User: A tyrosine flanked by a phenylalanine marks a helical site on my target, a ferritin-like domain-containing protein from Bacillaceae. My starting design is a minibinder with two helices joined by an acidic loop.

Target: MVPPHSLANQQKREQEAQQDDDKIGKVSKREKRDIQKAINDEYTAIQYYTRLAQLAPIEKAKEEILGIRQDEIRHFYQFTKSFYQLSGKYPKLNIFNQQFPNSYRQGLRESIRDETETAPFYFSIASRTNDLRIKRRFTQAAFDEQRHAQILQRLLEELK

Starting binder: MSEEEQKAFNSDFEALIAFLRSVADDDDDDDDDYDDEDYQFLSDVLVKLSKKFTEAFLDEFADD

Predicted starting complex, target first:
Amino acid sequence: MVPPHSLANQQKREQEAQQDDDKIGKVSKREKRDIQKAINDEYTAIQYYTRLAQLAPIEKAKEEILGIRQDEIRHFYQFTKSFYQLSGKYPKLNIFNQQFPNSYRQGLRESIRDETETAPFYFSIASRTNDLRIKRRFTQAAFDEQRHAQILQRLLEELK
Amino acid sequence: MSEEEQKAFNSDFEALIAFLRSVADDDDDDDDDYDDEDYQFLSDVLVKLSKKFTEAFLDEFADD
């Protein structure tokens, strides 16, 4: 059994030690923190959708959920590049803080809620950044999250 | 989790960490091209790690 908690604690301490002169920009510090959270949220979503796809009752639903997972993998990649481009440092992950759906129906409901709440968070990151690459990435990701919520809502409605 | 399964899991975890560190050597001149070899490597690692987390979760309930 791999201990799930030590990387997250190490990550937090390293981030604090690497902040050496942050009076320059509360916006920059907030931007780094928000992108770091987005990276961890995308990683968690990848795990969640892997299990949700396994619970799907028909193959077409499974394929759509795996397509959503692939979008989250793309977001994770793009946000990781964004974090490095902004900070010169690689991000830290809470790899072992995992959540899995208890059932297909409950998983769909929770995923719809999470996707719906995440879209405005990504839009807010995009609206505040001065980096055009970061703005493009988070804007597209926000639209992806809205589309995911629509797909998941349809899947939920298809369960009777 | 068997000792062999735990070793394989740690290897995939270390690969993910190494990738995060290697982002510093990423092609800063290129845009976000998902055909990027780094993207494909990351995707493969994340899919494998996701399945191993899911399998470990299911093994906890295997006696059901």

Advisor: All structures and binding outcomes here are computed from models of the pair, not measured.

User: What does threonine do in place of the binder's Ser50, which rests against target Gln47 and Thr50?

Advisor: It ranks worse than the start, with no reliable binding arrangement. The extra methyl group may not fit where the helices meet.

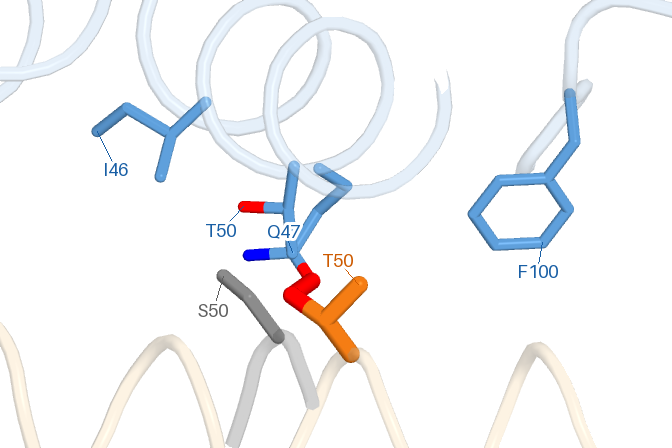
Threonine in place of binder Ser50 near target Gln47 and Thr50, with the old side chain gray, the new orange and target residues blue. Dashes in these pictures mark polar contacts in a single prediction; a bond that most other predictions lack is treated as absent in the text.

User: Suppose that threonine comes with leucine in place of Ala8, valine in place of Phe9 and aspartate in place of Asn10. Of these additional positions, only Phe9 steadily touches the target, at Phe96.

Advisor: This variant also ranks worse, and its placement is uncertain. The threonine alone could account for that.

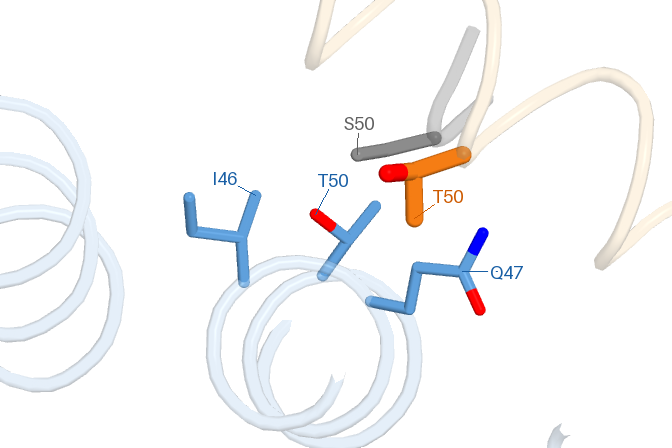
Threonine in place of binder Ser50, near target Ile46, Gln47 and Thr50.

User: And valine in place of Thr54, which grazes target Thr50, Arg51, Gln54 and Phe100?

Advisor: Predicted affinity rises, making this the best design so far. Valine settles against target Thr50, Arg51 and Phe100, though binder Phe9 leaves target Phe96. Trading a hydroxyl for a methyl probably suits the aromatic ring and the arginine's hydrocarbon stem.

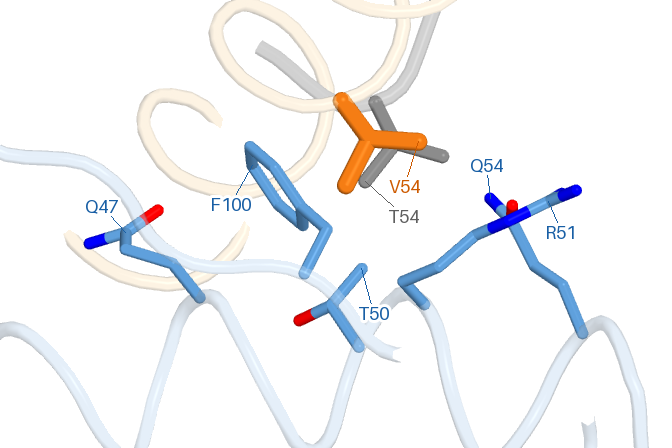
Valine in place of binder Thr54, near target Thr50, Arg51 and Phe100.

User: Building on that, what about tyrosine in place of Phe53, which contacts target Tyr43, Gln47, Ile95 and Gln98?

Advisor: The ranking is essentially unchanged, so it is not kept. A hydrogen bond to target Tyr43 forms, perhaps offset by lost contact with Ile95 and Gln98.

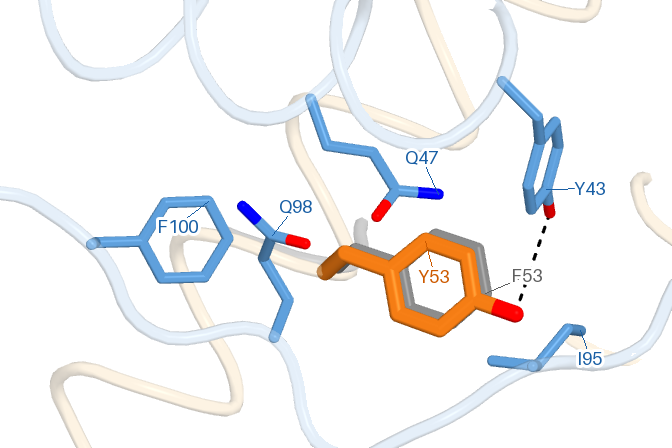
Tyrosine in place of binder Phe53, near target Tyr43, Gln47 and Ile95.

User: Combine that substitution with tyrosine in place of Asp12, lysine in place of Arg21 and phenylalanine in place of Tyr39. Asp12 has no steady partner. Arg21 touches target Tyr90, with a backbone hydrogen bond; Tyr39 hydrogen-bonds to target Gln70 and lies against Ile73, Arg74 and Tyr77.

Advisor: The modelled interface improves, and all four carry forward. Binder Tyr12 stays free, Lys21 still touches target Tyr90, and Phe39 keeps target Ile73 and Arg74 without the hydrogen bond. Binder Tyr53 bonds to target Tyr43 while retaining Ile95. This variant cannot show which substitution earns the gain.

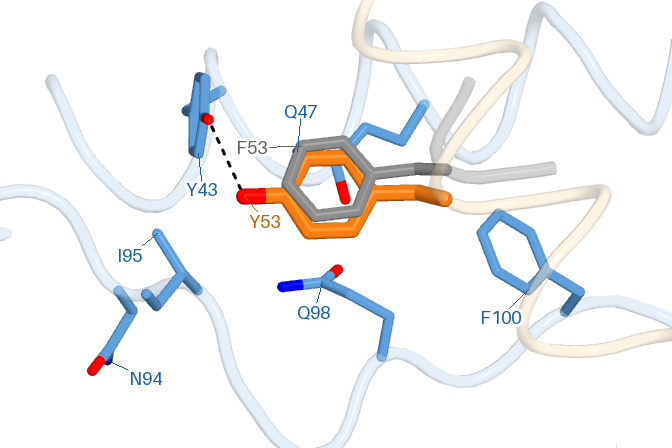
Tyrosine in place of binder Phe53, near target Tyr43, Ile95 and Phe100.

User: How does this design take threonine in place of Ser50, still against target Gln47 and Thr50?

Advisor: Computed binding goes down sharply, leaving no dependable pose. Again the spot seems too tight for a branched side chain.

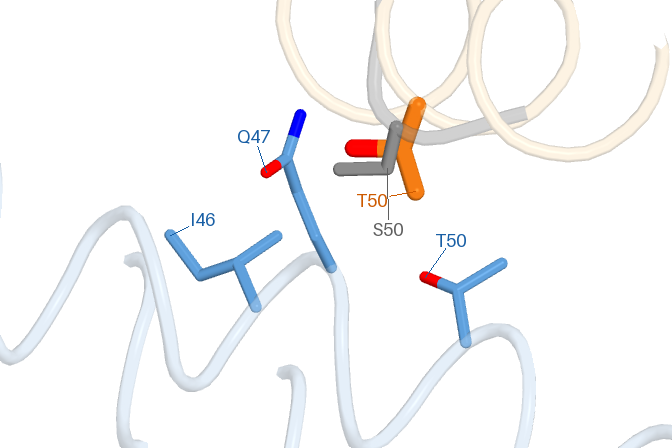
Threonine in place of binder Ser50, beside target Ile46, Gln47 and Thr50.

User: What about tyrosine in place of Val23, which touches target Tyr77 and Lys81?

Advisor: It ranks better and becomes the best design so far. Tyrosine keeps those partners, reaches target Thr80 and Tyr84, and hydrogen-bonds to Thr80. The larger ring probably covers helix surface that valine cannot reach.

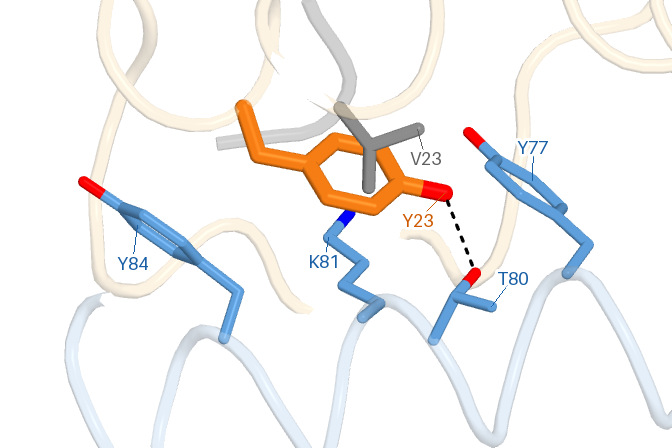
Tyrosine in place of binder Val23, among target Tyr77, Thr80, Lys81 and Tyr84.

User: Take valine in place of Ile17, tryptophan in place of Asp33, aspartate in place of Tyr34 and glutamate in place of Leu46. On the target, Ile17 touches Tyr90, Asp33 brushes Tyr77 and Lys81, Tyr34 meets Tyr77, and Leu46 nestles among Tyr43, Ile46, Ile73 and Phe76.

Advisor: Predicted affinity falls steeply and the binder docks differently. Val17 now meets target Tyr43, Phe76 and Leu93, while the other new residues lack steady partners. A charge at Leu46's hydrophobic seat is a plausible cause, though not isolated.

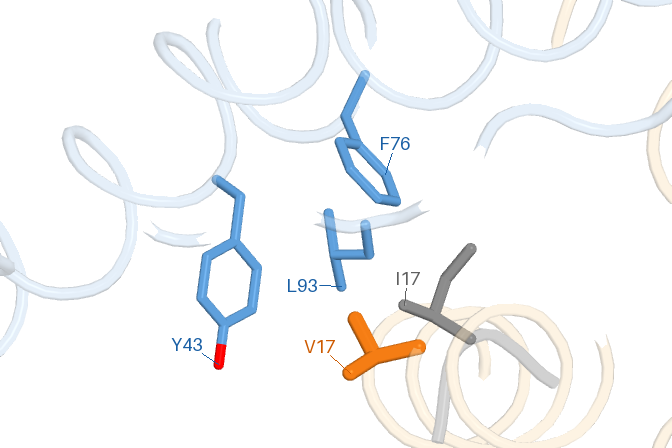
Valine in place of binder Ile17 near target Tyr43, Phe76 and Leu93, with the old binder overlaid on the new pose.

User: And glutamine in place of Lys51, which only skims target Thr50?

Advisor: That is predicted to impair binding. Glutamine is just as peripheral, while binder Tyr23 loses its hydrogen bond to target Thr80. The local contacts do not explain the decline.

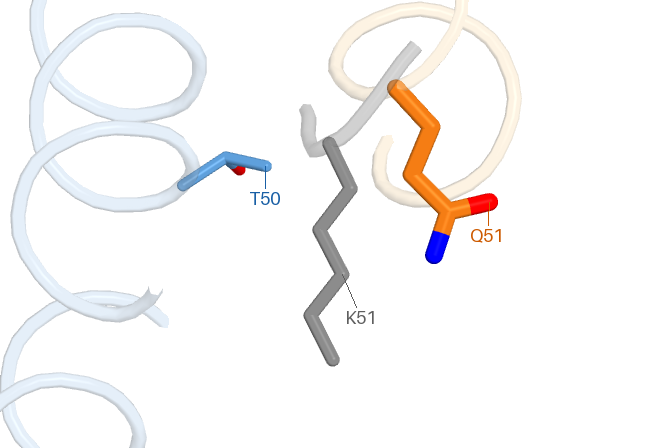
Glutamine in place of binder Lys51, near target Thr50.

User: What happens with tyrosine back in place of Phe39, now against target Gln70, Ile73 and Arg74?

Advisor: The modelled interface deteriorates greatly. Tyrosine regains the hydrogen bond to target Gln70 and contact with Tyr77, but binder Ser43 leaves target Ile73 and binder Tyr23 loses its hydrogen bond. Accommodating the hydroxyl may shift the binder, which would fit phenylalanine having contributed to the earlier gain.

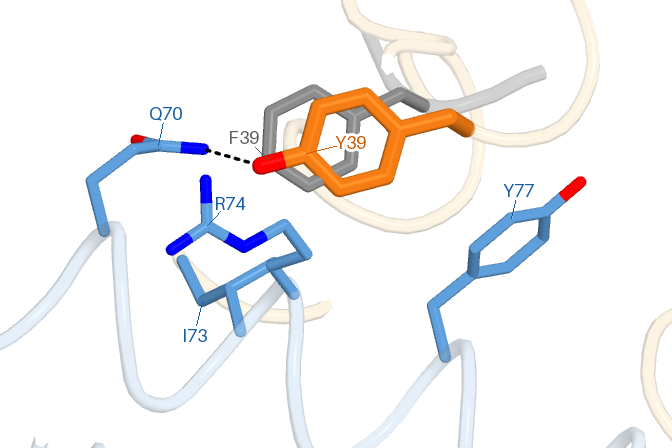
Tyrosine in place of binder Phe39, near target Gln70, Ile73, Arg74 and Tyr77.

User: How about serine in place of Phe13, which lies on target Leu93 and Ile95?

Advisor: It ranks far worse. Serine only brushes target Tyr43 and Leu93, and binder Tyr53 loses its hold on target Tyr43. A small polar residue presumably leaves the hydrophobic loop uncovered.

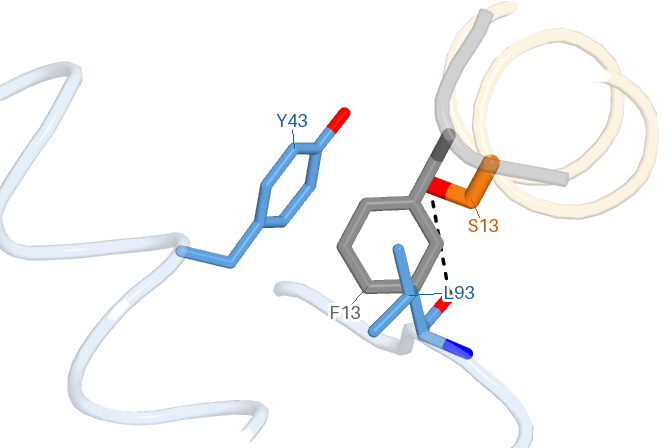
Serine in place of binder Phe13 near target Tyr43 and Leu93, with the old binder overlaid on the new pose.

User: Consider tyrosines in place of Asp32 and Asp33, glutamate in place of Val47 and leucine in place of Tyr53. On the target, both aspartates graze Lys81, Asp33 also Tyr77; Val47 touches Arg69; and Tyr53 bonds to Tyr43 while contacting Gln47, Ile95 and Phe100.

Advisor: Computed binding goes down. Glu47 forms a salt bridge with target Arg69, but the new tyrosines find no steady partner and Leu53 retains only target Gln47. Losing that ring may outweigh the charge pair, though the effects cannot be separated.

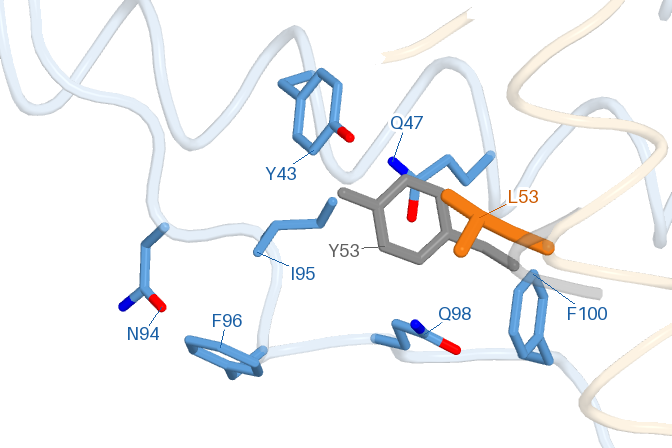
Leucine in place of binder Tyr53, near target Tyr43, Gln47, Ile95 and Phe100.

User: And methionine in place of Leu58, which leans on target Arg51?

Advisor: Predicted affinity falls a long way. Methionine still meets Arg51, so the local contact offers little explanation. Elsewhere, binder Leu20 leaves target Pro91 and binder Tyr23 loses its hydrogen bond.

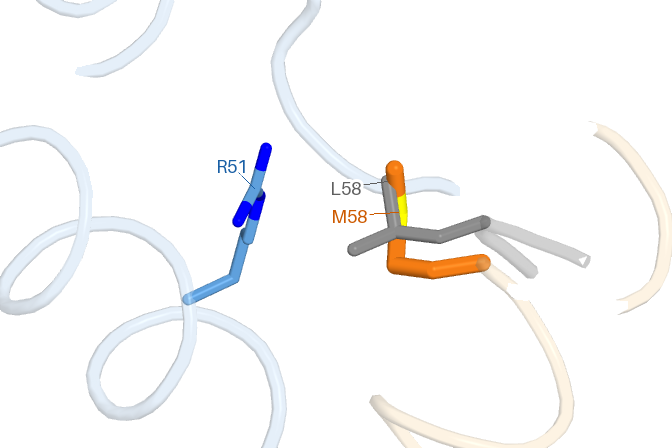
Methionine in place of binder Leu58, beside target Arg51.

User: What about leucine in place of Phe19, which sits against target Tyr77?

Advisor: This is predicted to impair binding severely. Leucine makes no lasting contact, and binder Phe13 and Leu16 slip off target Ile95 and Leu93 respectively. Ring-to-ring packing probably helps seat the whole first helix.

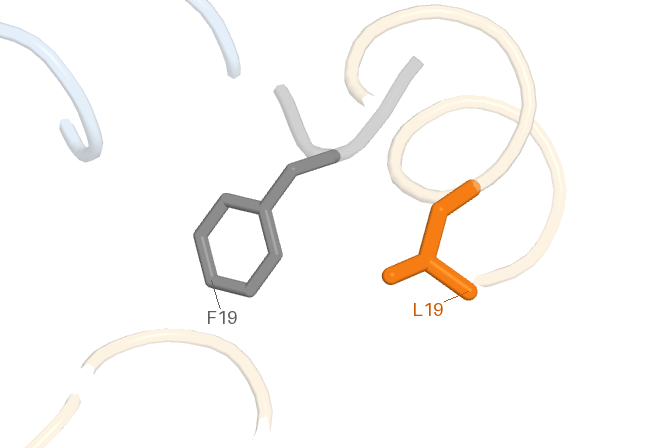
Leucine in place of binder Phe19, with the old binder overlaid on the new pose and no target residue near enough to draw.

User: Suppose we put alanine in place of Asp33, aspartate in place of Phe39, valine in place of Phe57 and tyrosine in place of Leu58. On the target, Asp33 skims Tyr77 and Lys81, Phe39 meets Gln70, Ile73 and Arg74, Phe57 touches Phe100, and Leu58 touches Arg51.

Advisor: The variant ranks far worse, with no trustworthy placement. Removing two interface rings may be responsible, but no single substitution can be blamed.

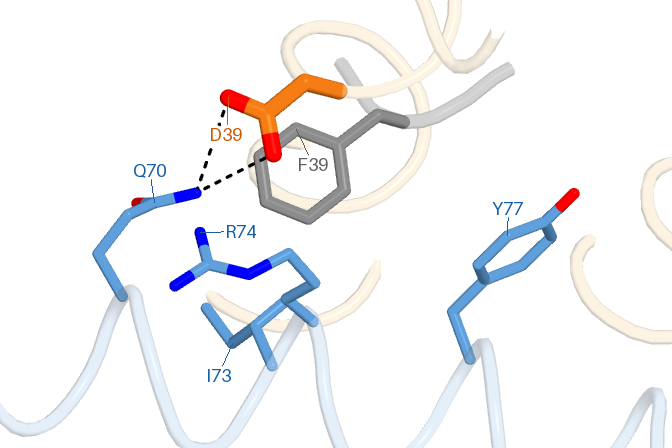
Aspartate in place of binder Phe39, near target Gln70, Ile73 and Arg74.

User: What of alanine in place of Phe19, valine in place of Ala24, tyrosine in place of Phe39 and threonine in place of Ser50? Their current target partners are, respectively, Tyr77; Tyr84; Gln70, Ile73 and Arg74; and Ile46, Gln47 and Thr50.

Advisor: Computed binding drops heavily, and the pose is unresolved. The substitutions at 39 and 50 each rank worse alone, and Phe19's ring is gone, so little can be learned about Val24.

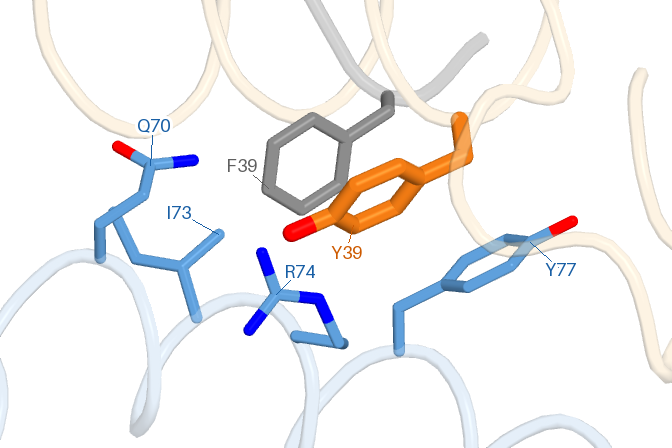
Tyrosine in place of binder Phe39, beside target Gln70, Ile73, Arg74 and Tyr77.

User: And leucines in place of Phe13 and Phe19, arginine in place of Lys51 and serine in place of Leu58? On the target, Phe13 covers Leu93 and Ile95, Phe19 meets Tyr77, Lys51 grazes Thr50, and Leu58 rests on Arg51.

Advisor: The modelled interface deteriorates markedly. Neither leucine holds a contact, while binder Arg51 and Ser58 only skim target Thr50 and Arg51 respectively. Leucine at 19 is costly alone and could explain much of this.

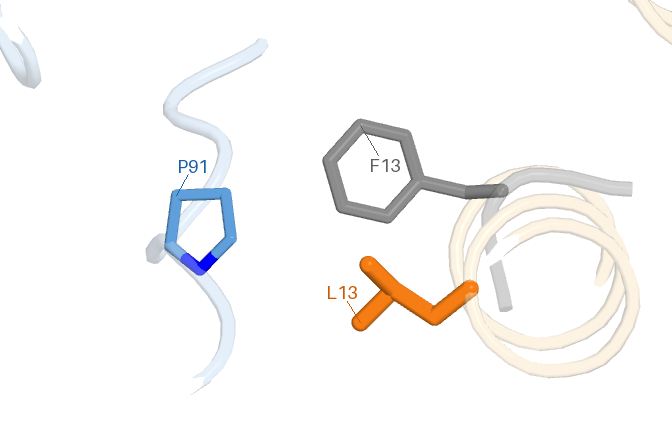
Leucine in place of binder Phe13 near target Pro91, with the old binder overlaid on the new pose.

User: Which design comes out on top, and what does this target want?

Advisor: The variant that adds Tyr23 ranks best, far above the start, with a confidently predicted interface. It also carries Tyr12, Lys21, Phe39, Tyr53 and Val54.

Final binder: MSEEEQKAFNSYFEALIAFLKSYADDDDDDDDDYDDEDFQFLSDVLVKLSKKYVEAFLDEFADD

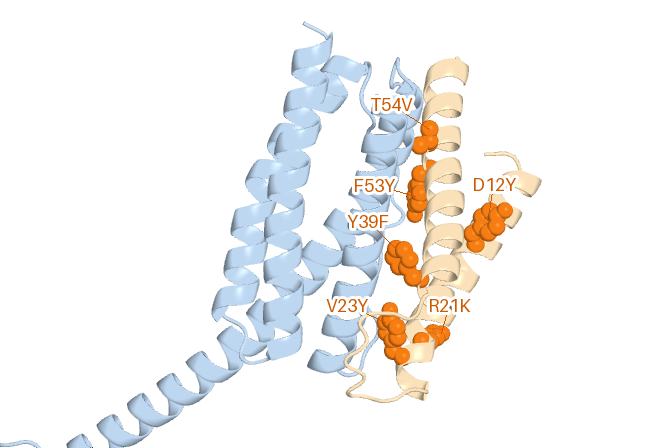
The final complex, with the target pale blue, the binder pale orange and side chains that differ from the start as orange spheres.

The predictions favor aromatic rings on the binder's first helix: Phe13 on target Leu93 and Ile95, Phe19 on target Tyr77, and Tyr23 along target Thr80 to Tyr84. On the second helix they favor phenylalanine at 39 against target Ile73 and Arg74, a small serine at 50, valine at 54 by target Phe100, and leucine at 58 on target Arg51. Hydrophobic Leu46 near target Phe76 and a ring at 53 near target Tyr43 look worth keeping, though they are removed only in combinations.

The predictions disfavor shrinking the rings at 13 and 19, threonine at 50, tyrosine at 39, glutamine at 51 and methionine at 58. A new hydrogen bond or salt bridge does not by itself ensure better predicted binding, particularly when packing is lost elsewhere.